# An antibody Fv interface with an OB-fold domain

## The starting interface

The starting design is an antibody Fv that sits across several strands and adjoining loops of its target, an OB-fold nucleic acid binding domain-containing protein from Actinomycetota. All structures and binding changes described here are computed predictions, unconfirmed by measurement.

Target: MGIRNMVKGLKTPVDELDRQRVQGRFEPHREGRVALSECPLRQKVEVIGEVSRMRVVPRAGCPSLEIVVSDGSGEATAVFHGRRRIKGIGPGQAIALCGVARQSNGRMVFLNPAYTLLA

Starting design: VH: QVQLQQSGAELAKPGASVNLSCKASGYTFTNDFMHWVKQRPGQGLEWIGYIQISFGVISYNQQFKDKATLTADKSSSTAYMQLSRLTYEDSSVYYCARAYLPDPGLEEGMAVWGTGTTVTVSS VL: DVLMTQIPLSLPVSLGDQASISCRSSQNLLYPKGNNYLEWYLQKPGQSPKLLIYKGSNRFSGVPDRFSGSGSGTDFTLKISRVEAEDLGVYYCFQTLDDPLTFGSGTKLEIK

Predicted structure:
């Protein structure tokens, strides 16, 4: 329940306000890019969003860095093999990904995508 | 015209490994998805996995994760599948099939298939 | 894993008949933007499989127009308006939405 609503009237719950904030952040940058909710599988695309969470996942002899990217319409996970961190990537960082998505267990994954850090 | 040329029949003993090849001709092999499919005698098709080189994507059917290893060599436009620790249940025809990376609105799917490689496991 | 169920398993026909093959998926294959991640393949006796239909209803280049795919979501149908001898073989549906990608069990189209 959103007990912390502003005095100016009732507002949507905090999670919905954050989703709307993220969507508004990236909507002006849609040209040439695909919304995560509409991302086709196994096609080359460019998507844009902010890093929402990260983790390092052990693999046989070689860790992977997983970052979850959100644009307010959806989420995808970018997986970078052989890395524990990438300079400049952390929660809140705006990032564009260029690559090919696939789905497994309902989760959208970009494997070793090209990326660009944005302001 | 794209063609896939698969290696010849393999006769192997239980416990051995074999290395199957699938050579693509008529194009540069870096953007395609190369699928591998198993078919036991008189049975249906089983998807093993795919490999896509330029983006480093490999996906396996869980049933084959410890059986098959997919690799590729860009310079020779050849995909490989190694089958390890062979058992009699691995006796099958193995197909490779190409699915190119489509642009939106273009054709999709495994449009080009090899003729298959028969693997026979016997004592 | 997405389970693909085909009905019937065997479909005997006379040449010139209409044939209808059903494929049901355990998960909704419609995503995103109205794409059905479903394909149809034909394997004629002694041959490699061949692509017939992609995205549920699009005929692949060179496939005769007597083949049509229909349906959406979880239920799909392949129809052959007038069966010819070259159409005999085993038909497979194949989902491409969620890894691992999975084939149906097959439907054998054969002469009655």
């Amino acid at each position: 329940m959103g007990i912390r609503n502003m005095v100016k009237g009732l507002k949507t719950p905090v999670d919905e306000l954050d989703r709307q904030r993220v969507q508004g952040r990236f909507e002006p940058h849609r040209e040439g890019r695909v919304a995560l909710s509409e991302c086709p599988l196994r096609q080359k695309v460019e998507v844009i969003g902010e890093v929402s969470r990260m983790r390092v996942v052990p693999r046989a002899g070689c860790p992977s860095l997983e970052i979850v990217v959100s644009d307010g319409s959806g989420e995808a996970t970018a997986v970078f093999h052989g890395r524990r961190r990438i300079k400049g990537i952390g929660p809140g960082q705006a990032i564009a990904l260029c690559g090919v998505a696939r789905q497994s267990n309902g989760r959208m994954v970009f494997l070793n995508p090209a990326y660009t850090l944005l302001a | 015209q794209v063609q896939l040329q698969q290696s010849g029949a393999e006769l192997a003993k239980p416990g051995a490994s074999v290395n199957l090849s699938c050579k693509a001709s008529g194009y540069t092999f870096t953007n395609d998805f190369m699928h591998w499919v198993k078919q036991r005698p008189g049975q249906g098709l089983e998807w093993i996995g795919y490999i896509q080189i330029s983006f480093g994507v490999i996906s396996y059917n869980q049933q084959f994760k410890d059986k098959a290893t997919l690799t590729a060599d860009k310079s020779s436009s050849t995909a490989y599948m190694q089958l390890s620790r062979l058992t009699y249940e691995d006796s099958s025809v193995y197909y490779c099939a190409r699915a190119y990376l489509p642009d939106p609105g273009l054709e999709e799917g495994m449009a080009v298939w090899g003729t298959g490689t028969t693997v026979t496991v016997s004592s | 894993d997405v389970l693909m169920t085909q009905i019937p398993l065997s479909l005997p026909v006379s040449l010139g008949d209409q044939a209808s093959i059903s494929c049901r998926s355990s998960q909704n294959l419609l995503y995103p933007k109205g794409n059905n991640y479903l394909e149809w393949y034909l394997q004629k006796p002694g041959q490699s499989p061949k692509l017939l239909i992609y995205k549920g209803s699009n005929r692949f280049s060179g496939v005769p127009d007597r083949f049509s795919g229909s349906g959406s979501g979880t239920d799909f149908t392949l129809k052959i308006s007038r069966v010819e001898a070259e159409d005999l073989g085993v038909y497979y549906c194949f989902q491409t939405l969620d890894d691992p990608l999975t084939f149906g069990s097959g439907t054998k189209l054969e002469i009655k």

Numbering is sequential along each chain and follows no antibody scheme. Heavy-chain Phe33, Tyr50 and Leu101 gather around target Arg42. Light-chain Tyr37 rests on target Leu41, light-chain Asp98 engages the target segment from Gln103 to Gly106, and light-chain Asp99 forms salt bridges with target Arg42 and Arg102. Each design is built from and compared with the reference, the best design so far.

## Around target Arg42 and Gln103

The first design changes heavy-chain Tyr50 to Phe and Leu101 to Phe, both at target Arg42, and light-chain Asp98 to Glu, at target Gln103. In the prediction, this mutant looks like a step backward. Heavy-chain Phe50 shifts to target Arg102, while the other substituted positions keep their partners, so the contacts offer little explanation.

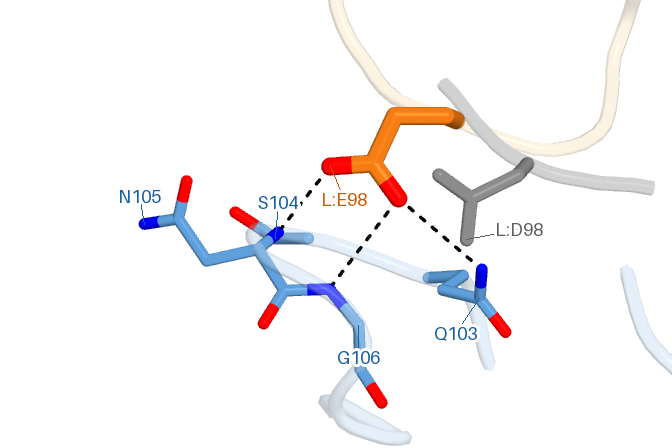
Light-chain Asp98 to Glu beside target Gln103 through Gly106, with the old side chain gray, the new one orange and target residues blue. In every panel, a dashed line is a polar contact in that particular model; the text goes by what most predictions agree on, which may be fewer bonds.

The next design changes heavy-chain Tyr50 to Phe and Leu101 to Ile, again at target Arg42, with light-chain Lys33 to Gly and Leu97 to Ser. The lysine pairs with target Glu38, and the light-chain leucine only grazes the target. At first pass, the set seems to hurt predicted binding. The Glu38 salt bridge disappears, as does that between light-chain Asp99 and target Arg42, and new hydrogen bonds elsewhere apparently do not compensate.

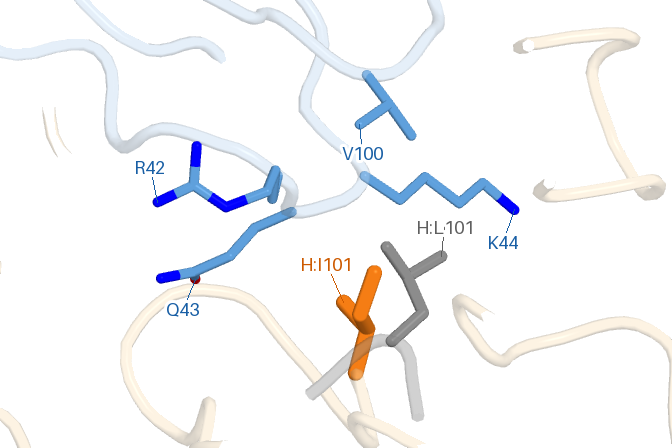
Heavy-chain Leu101 to Ile beside target Arg42, Gln43, Lys44 and Val100.

Heavy-chain Pro102 to Arg, at a position without steady contact, accompanies light-chain Tyr37 to Gly, Thr96 to Ala and Leu97 to Phe, which line target Leu41 and Arg42. With these installed, the Fv is predicted to be a far inferior binder. No reliable bound arrangement emerges. Removing the tyrosine ring from Leu41 is one plausible cause.

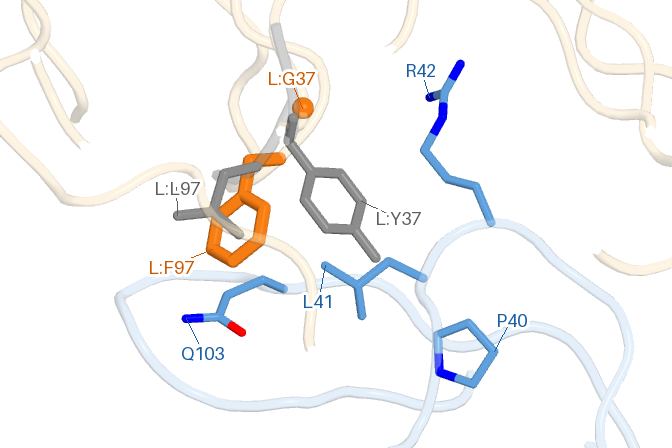
Light-chain Leu97 to Phe and Tyr37 to Gly beside target Pro40, Leu41, Arg42 and Gln103.

Light-chain Asp98 to Phe replaces the hydrogen-bond partner of target Gln103, Asn105 and Gly106, while light-chain Leu101 to Met alters a marginal contact with target Arg42. Against the target, the pair makes for a much worse predicted binder. The Fv cannot be placed with confidence, possibly because a phenyl ring cannot supply the carboxylate's hydrogen bonds.

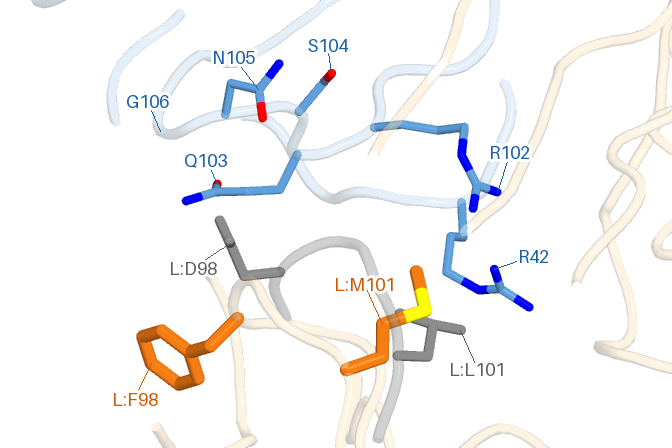
Light-chain Asp98 to Phe and Leu101 to Met beside target Arg42 and Arg102 through Gly106.

Light-chain Tyr31 to Asp and Asp99 to Lys follow. The tyrosine brushes target Cys39, Gln103 and Met108, and the aspartate pairs with target Arg42 and Arg102. The expected effect on affinity is strongly detrimental. The modelled complex is too uncertain to assign contacts, but a lysine facing arginines would probably be repelled.

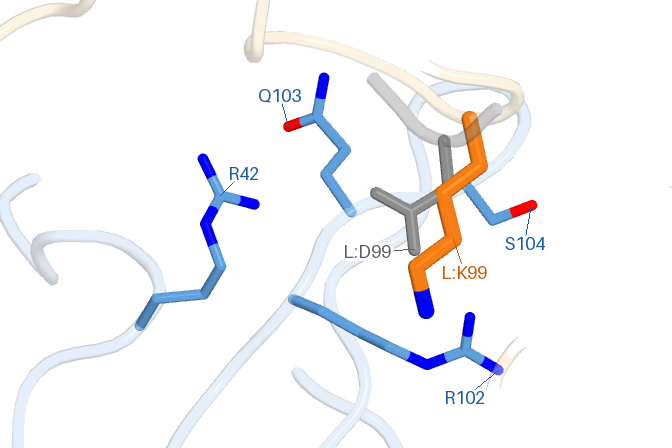
Light-chain Asp99 to Lys, overlaid on the earlier design's pose, beside target Arg42, Arg102, Gln103 and Ser104.

## The target strands facing CDR-H1 and CDR-H2

Still on the starting design, heavy-chain Phe33 to Asp and Val57 to Ala replace side chains lying against target Arg42 and Leu111, respectively. This mutant looks like an improvement in the prediction and becomes the reference. Heavy-chain Asp33 takes over the salt bridge to target Arg102 from light-chain Asp99, and heavy-chain Tyr50 now hydrogen-bonds to that arginine. Heavy-chain Ala57 meets target Leu111 and Asn112, and the heavy-chain Phe55 backbone bonds to Asn112. The smaller alanine may let the loop settle closer, although neither substitution is tested alone.

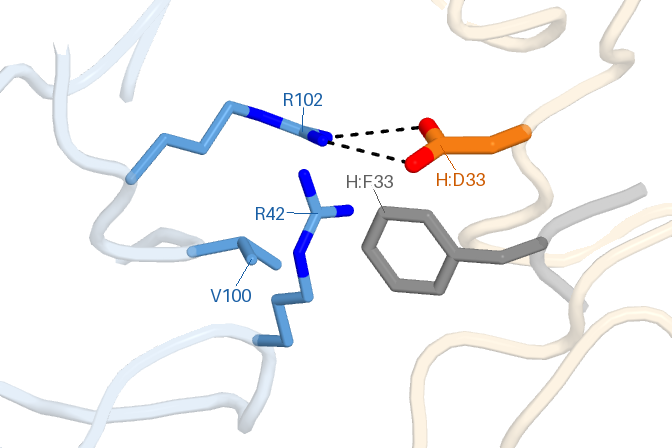
Heavy-chain Phe33 to Asp beside target Arg42, Val100 and Arg102.

Heavy-chain Gln52 to Tyr and Ser54 to Glu are combined with light-chain Pro32 to Lys. The glutamine skims target Arg102 and Leu111, the serine has no stable partner, and the proline scarcely reaches target Ser37. The combination seems to help predicted binding and is carried forward. The new tyrosine rests on target Val100, the glutamate forms a salt bridge with target Lys44, and the new lysine lies against Ser37. Added nonpolar contact and complementary charge may both contribute.

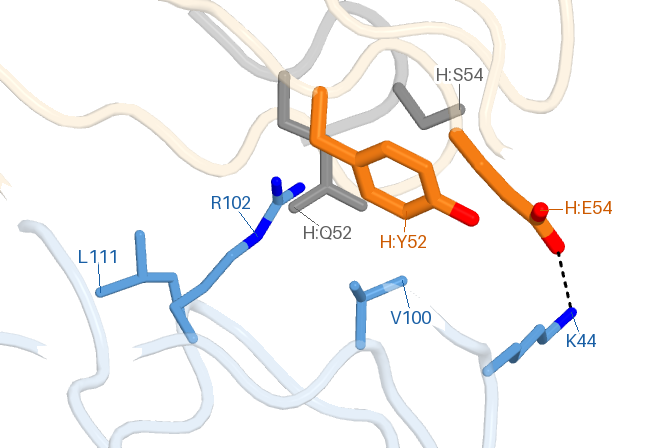
Heavy-chain Gln52 to Tyr and Ser54 to Glu beside target Lys44, Val100, Arg102 and Leu111.

The next substitutions are all heavy-chain: Asp32 to His, Gly56 to Asp, Glu107 to Asn and Ala111 to Gly. Only Gly56 has a steady contact, a backbone hydrogen bond to target Asn112. With these installed, the Fv is expected to prove a superior binder, and it becomes the reference. The backbone bond persists and no contact is added, leaving the gain unexplained.

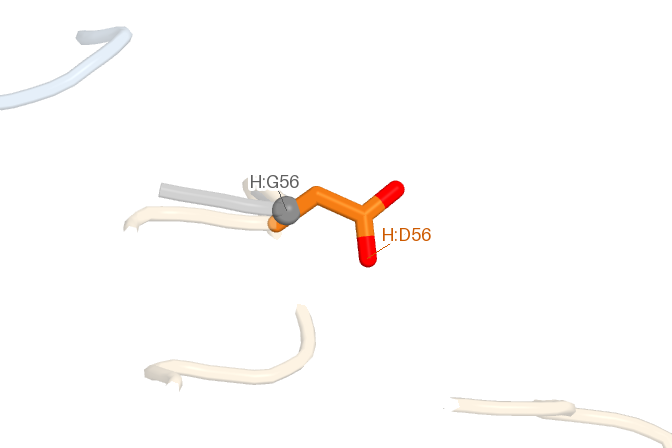
Heavy-chain Gly56 to Asp, with no target residue near enough to be drawn.

## CDR-H3 and CDR-L3

Heavy-chain Pro104 to Ala and light-chain Leu97 to Val trim residues that touch target Gln43 and Gln103, respectively. They make for an essentially unchanged predicted binder, and the reference stands. The alanine loses contact and the valine keeps only a faint one, while heavy-chain Asp33 gains a salt bridge with target Arg42. The lost packing may be minor, or offset by that pairing.

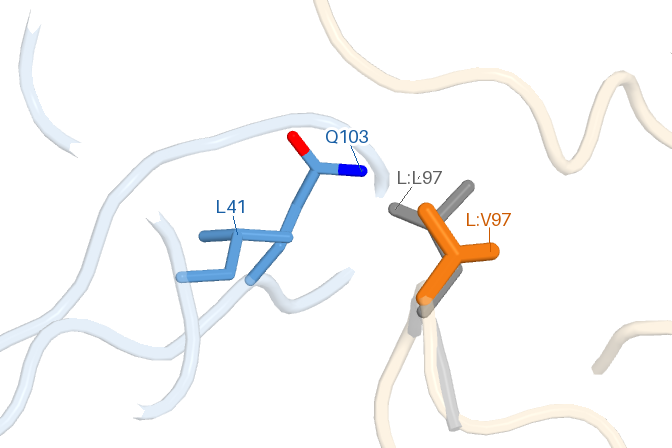
Light-chain Leu97 to Val beside target Leu41 and Gln103.

Another design changes heavy-chain Asp33 to Phe, Leu101 to Ser, Pro102 to Leu and Pro104 to Lys. Of these, Asp33 pairs with target Arg102, Leu101 touches target Arg42, Pro104 touches target Gln43, and Pro102 has no steady partner. No appreciable effect on affinity is expected, and the reference is kept. The substituted CDR-H3 residues make no lasting contact, but heavy-chain Phe33 covers target Arg42 and Val100, and heavy-chain Tyr50 returns to Arg42. Aromatic packing can apparently stand in for the salt bridge in this setting.

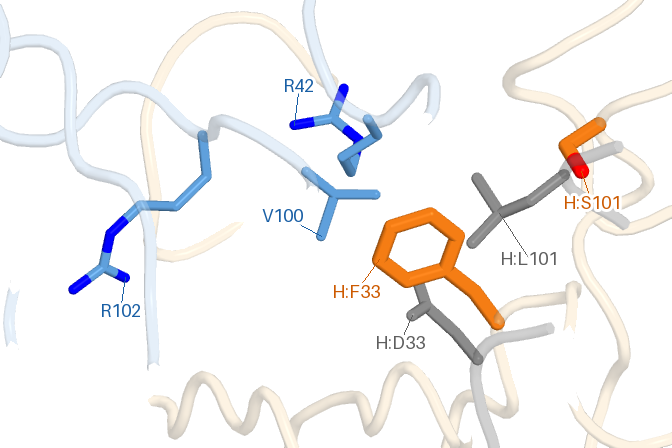
Heavy-chain Asp33 to Phe and Leu101 to Ser beside target Arg42, Val100 and Arg102.

Light-chain Leu97 to Met, Asp98 to Asn and Asp99 to Asn all alter partners of target Gln103. In the prediction, this mutant looks like a large step backward. Light-chain Asn98 still bonds to Gln103 but releases target Ser104 through Gly106, while light-chain Asn99 keeps its backbone bond. The methionine makes only glancing contact, and CDR-H3 loses packing. Neutral amides may suit the target's backbone NH groups and nearby arginines less well than carboxylates do.

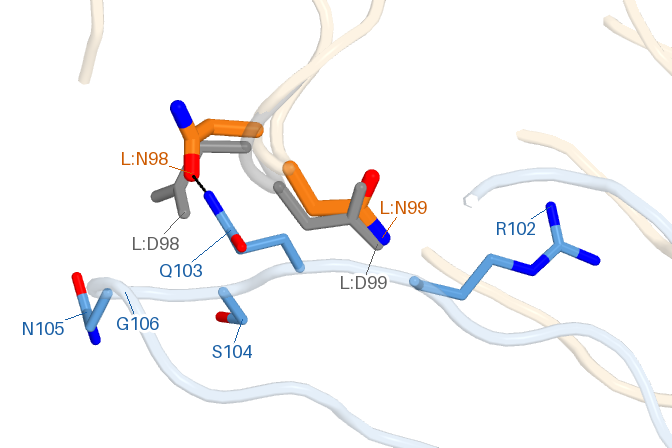
Light-chain Asp98 to Asn and Asp99 to Asn beside target Arg102 through Gly106.

## CDR-L1 and the surroundings of target Arg102

Heavy-chain Ser59 to Glu alters a faint contact with target Leu111, and light-chain Tyr37 to Val replaces a ring lying on target Leu41 and Arg42. The pair seems to hurt modelled binding. Heavy-chain Glu59 pairs with target Arg102, but heavy-chain Asp33 and Tyr50 lose their polar bonds to it, and the valine makes no steady contact. The new salt bridge probably just replaces an existing one, leaving the lost ring uncompensated.

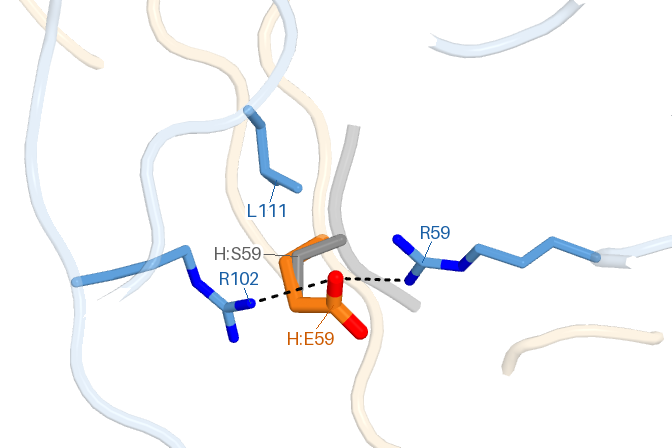
Heavy-chain Ser59 to Glu beside target Arg59, Arg102 and Leu111.

Heavy-chain Asp33 to Glu lengthens the partner of target Arg102, while light-chain Tyr31 to Trp enlarges a residue that now meets target Cys39, Pro40 and Leu41. With both installed, the Fv is predicted to be an inferior binder. The glutamate cedes Arg102 to light-chain Asp99. The tryptophan keeps the bond to the Cys39 backbone but trades Pro40 for target Gln103, and light-chain Lys32 loses its bond to the target Ser37 backbone. Either larger side chain may fit less well despite its similar chemistry.

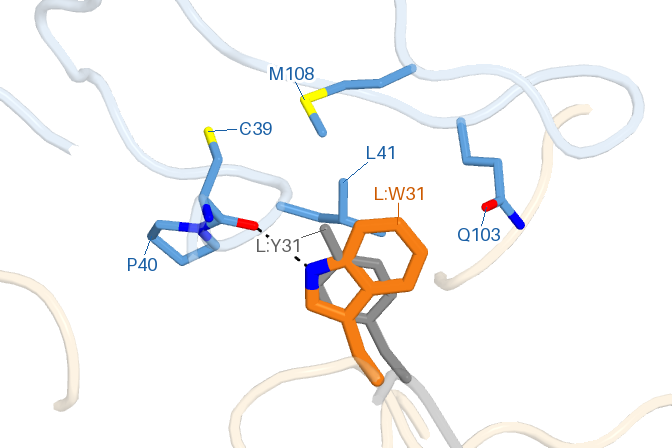
Light-chain Tyr31 to Trp beside target Cys39, Pro40, Leu41, Gln103 and Met108.

Heavy-chain Asp56 to Gly and Ser59 to Gly, beside target Asn112 and Leu111, accompany light-chain Tyr37 to Asp, at target Leu41 and Arg42. Against the target, they make for a worse computed binder. The backbone bond to Asn112 is lost, and light-chain Asp37 hardly reaches Leu41. A short, charged side chain is probably a poor replacement for a ring against leucine.

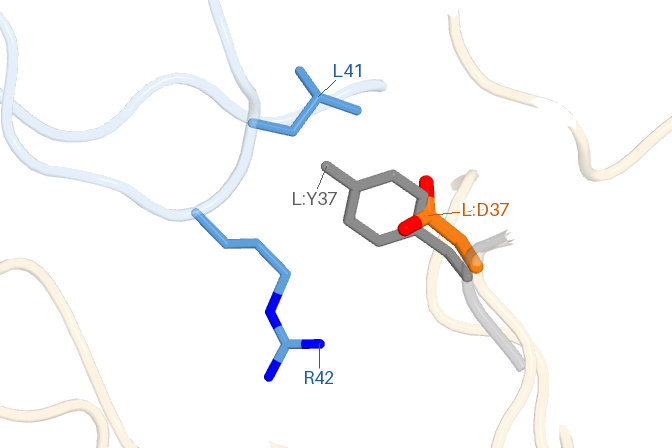
Light-chain Tyr37 to Asp beside target Leu41 and Arg42.

Heavy-chain Thr28 to Asn, at a position without steady contact, joins the reversions heavy-chain Asp33 to Phe, heavy-chain Tyr52 to Gln and light-chain Lys32 to Pro. The latter three replace partners of target Arg102, Val100 and Ser37, respectively. The predicted effect on affinity is detrimental. The phenylalanine and glutamine both touch Val100, but the Arg102 salt bridge, the Ser37 hydrogen bond and CDR-H3 packing are lost. Because an earlier design tolerates heavy-chain Phe33, the other substitutions may matter more.

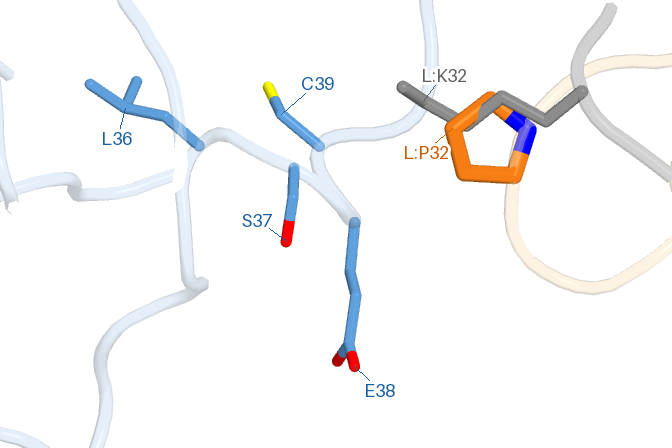
Light-chain Lys32 to Pro beside target Leu36 through Cys39.

## The interface as a whole

The best design is the eighth, predicted to bind far better than the start. It carries heavy-chain Asp32 to His, Phe33 to Asp, Gln52 to Tyr, Ser54 to Glu, Gly56 to Asp, Val57 to Ala, Glu107 to Asn and Ala111 to Gly, together with light-chain Pro32 to Lys.

Final design: VH: QVQLQQSGAELAKPGASVNLSCKASGYTFTNHDMHWVKQRPGQGLEWIGYIYIEFDAISYNQQFKDKATLTADKSSSTAYMQLSRLTYEDSSVYYCARAYLPDPGLNEGMGVWGTGTTVTVSS VL: DVLMTQIPLSLPVSLGDQASISCRSSQNLLYKKGNNYLEWYLQKPGQSPKLLIYKGSNRFSGVPDRFSGSGSGTDFTLKISRVEAEDLGVYYCFQTLDDPLTFGSGTKLEIK

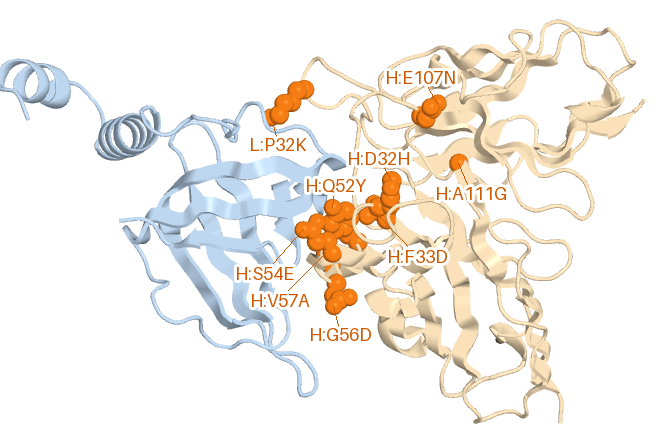
The final complex, with the target pale blue, the binder pale orange and side chains that differ from the start shown as orange spheres.

Since substitutions always occur in groups, preferences at single positions are inferences. On the light chain, the predictions favor Asp98 against the target segment from Gln103 to Gly106, Asp99 beside it, and Tyr31 and Tyr37 around target Leu41. On the heavy chain, they favor Tyr50 and Asp33 at target Arg102, although Phe can serve at position 33 in some combinations. They also favor heavy-chain Tyr52 on target Val100, heavy-chain Glu54 and Phe55 at target Lys44, and a small heavy-chain residue 57 against target Leu111. Heavy-chain position 104 appears tolerant.

The predictions disfavor neutralizing or reversing the CDR-L3 charges, removing the ring of light-chain Tyr37, and enlarging side chains that already fit. Overall, they point to acidic groups placed at the target's basic residues and loop backbone, with aromatic rings covering the nonpolar patches between them.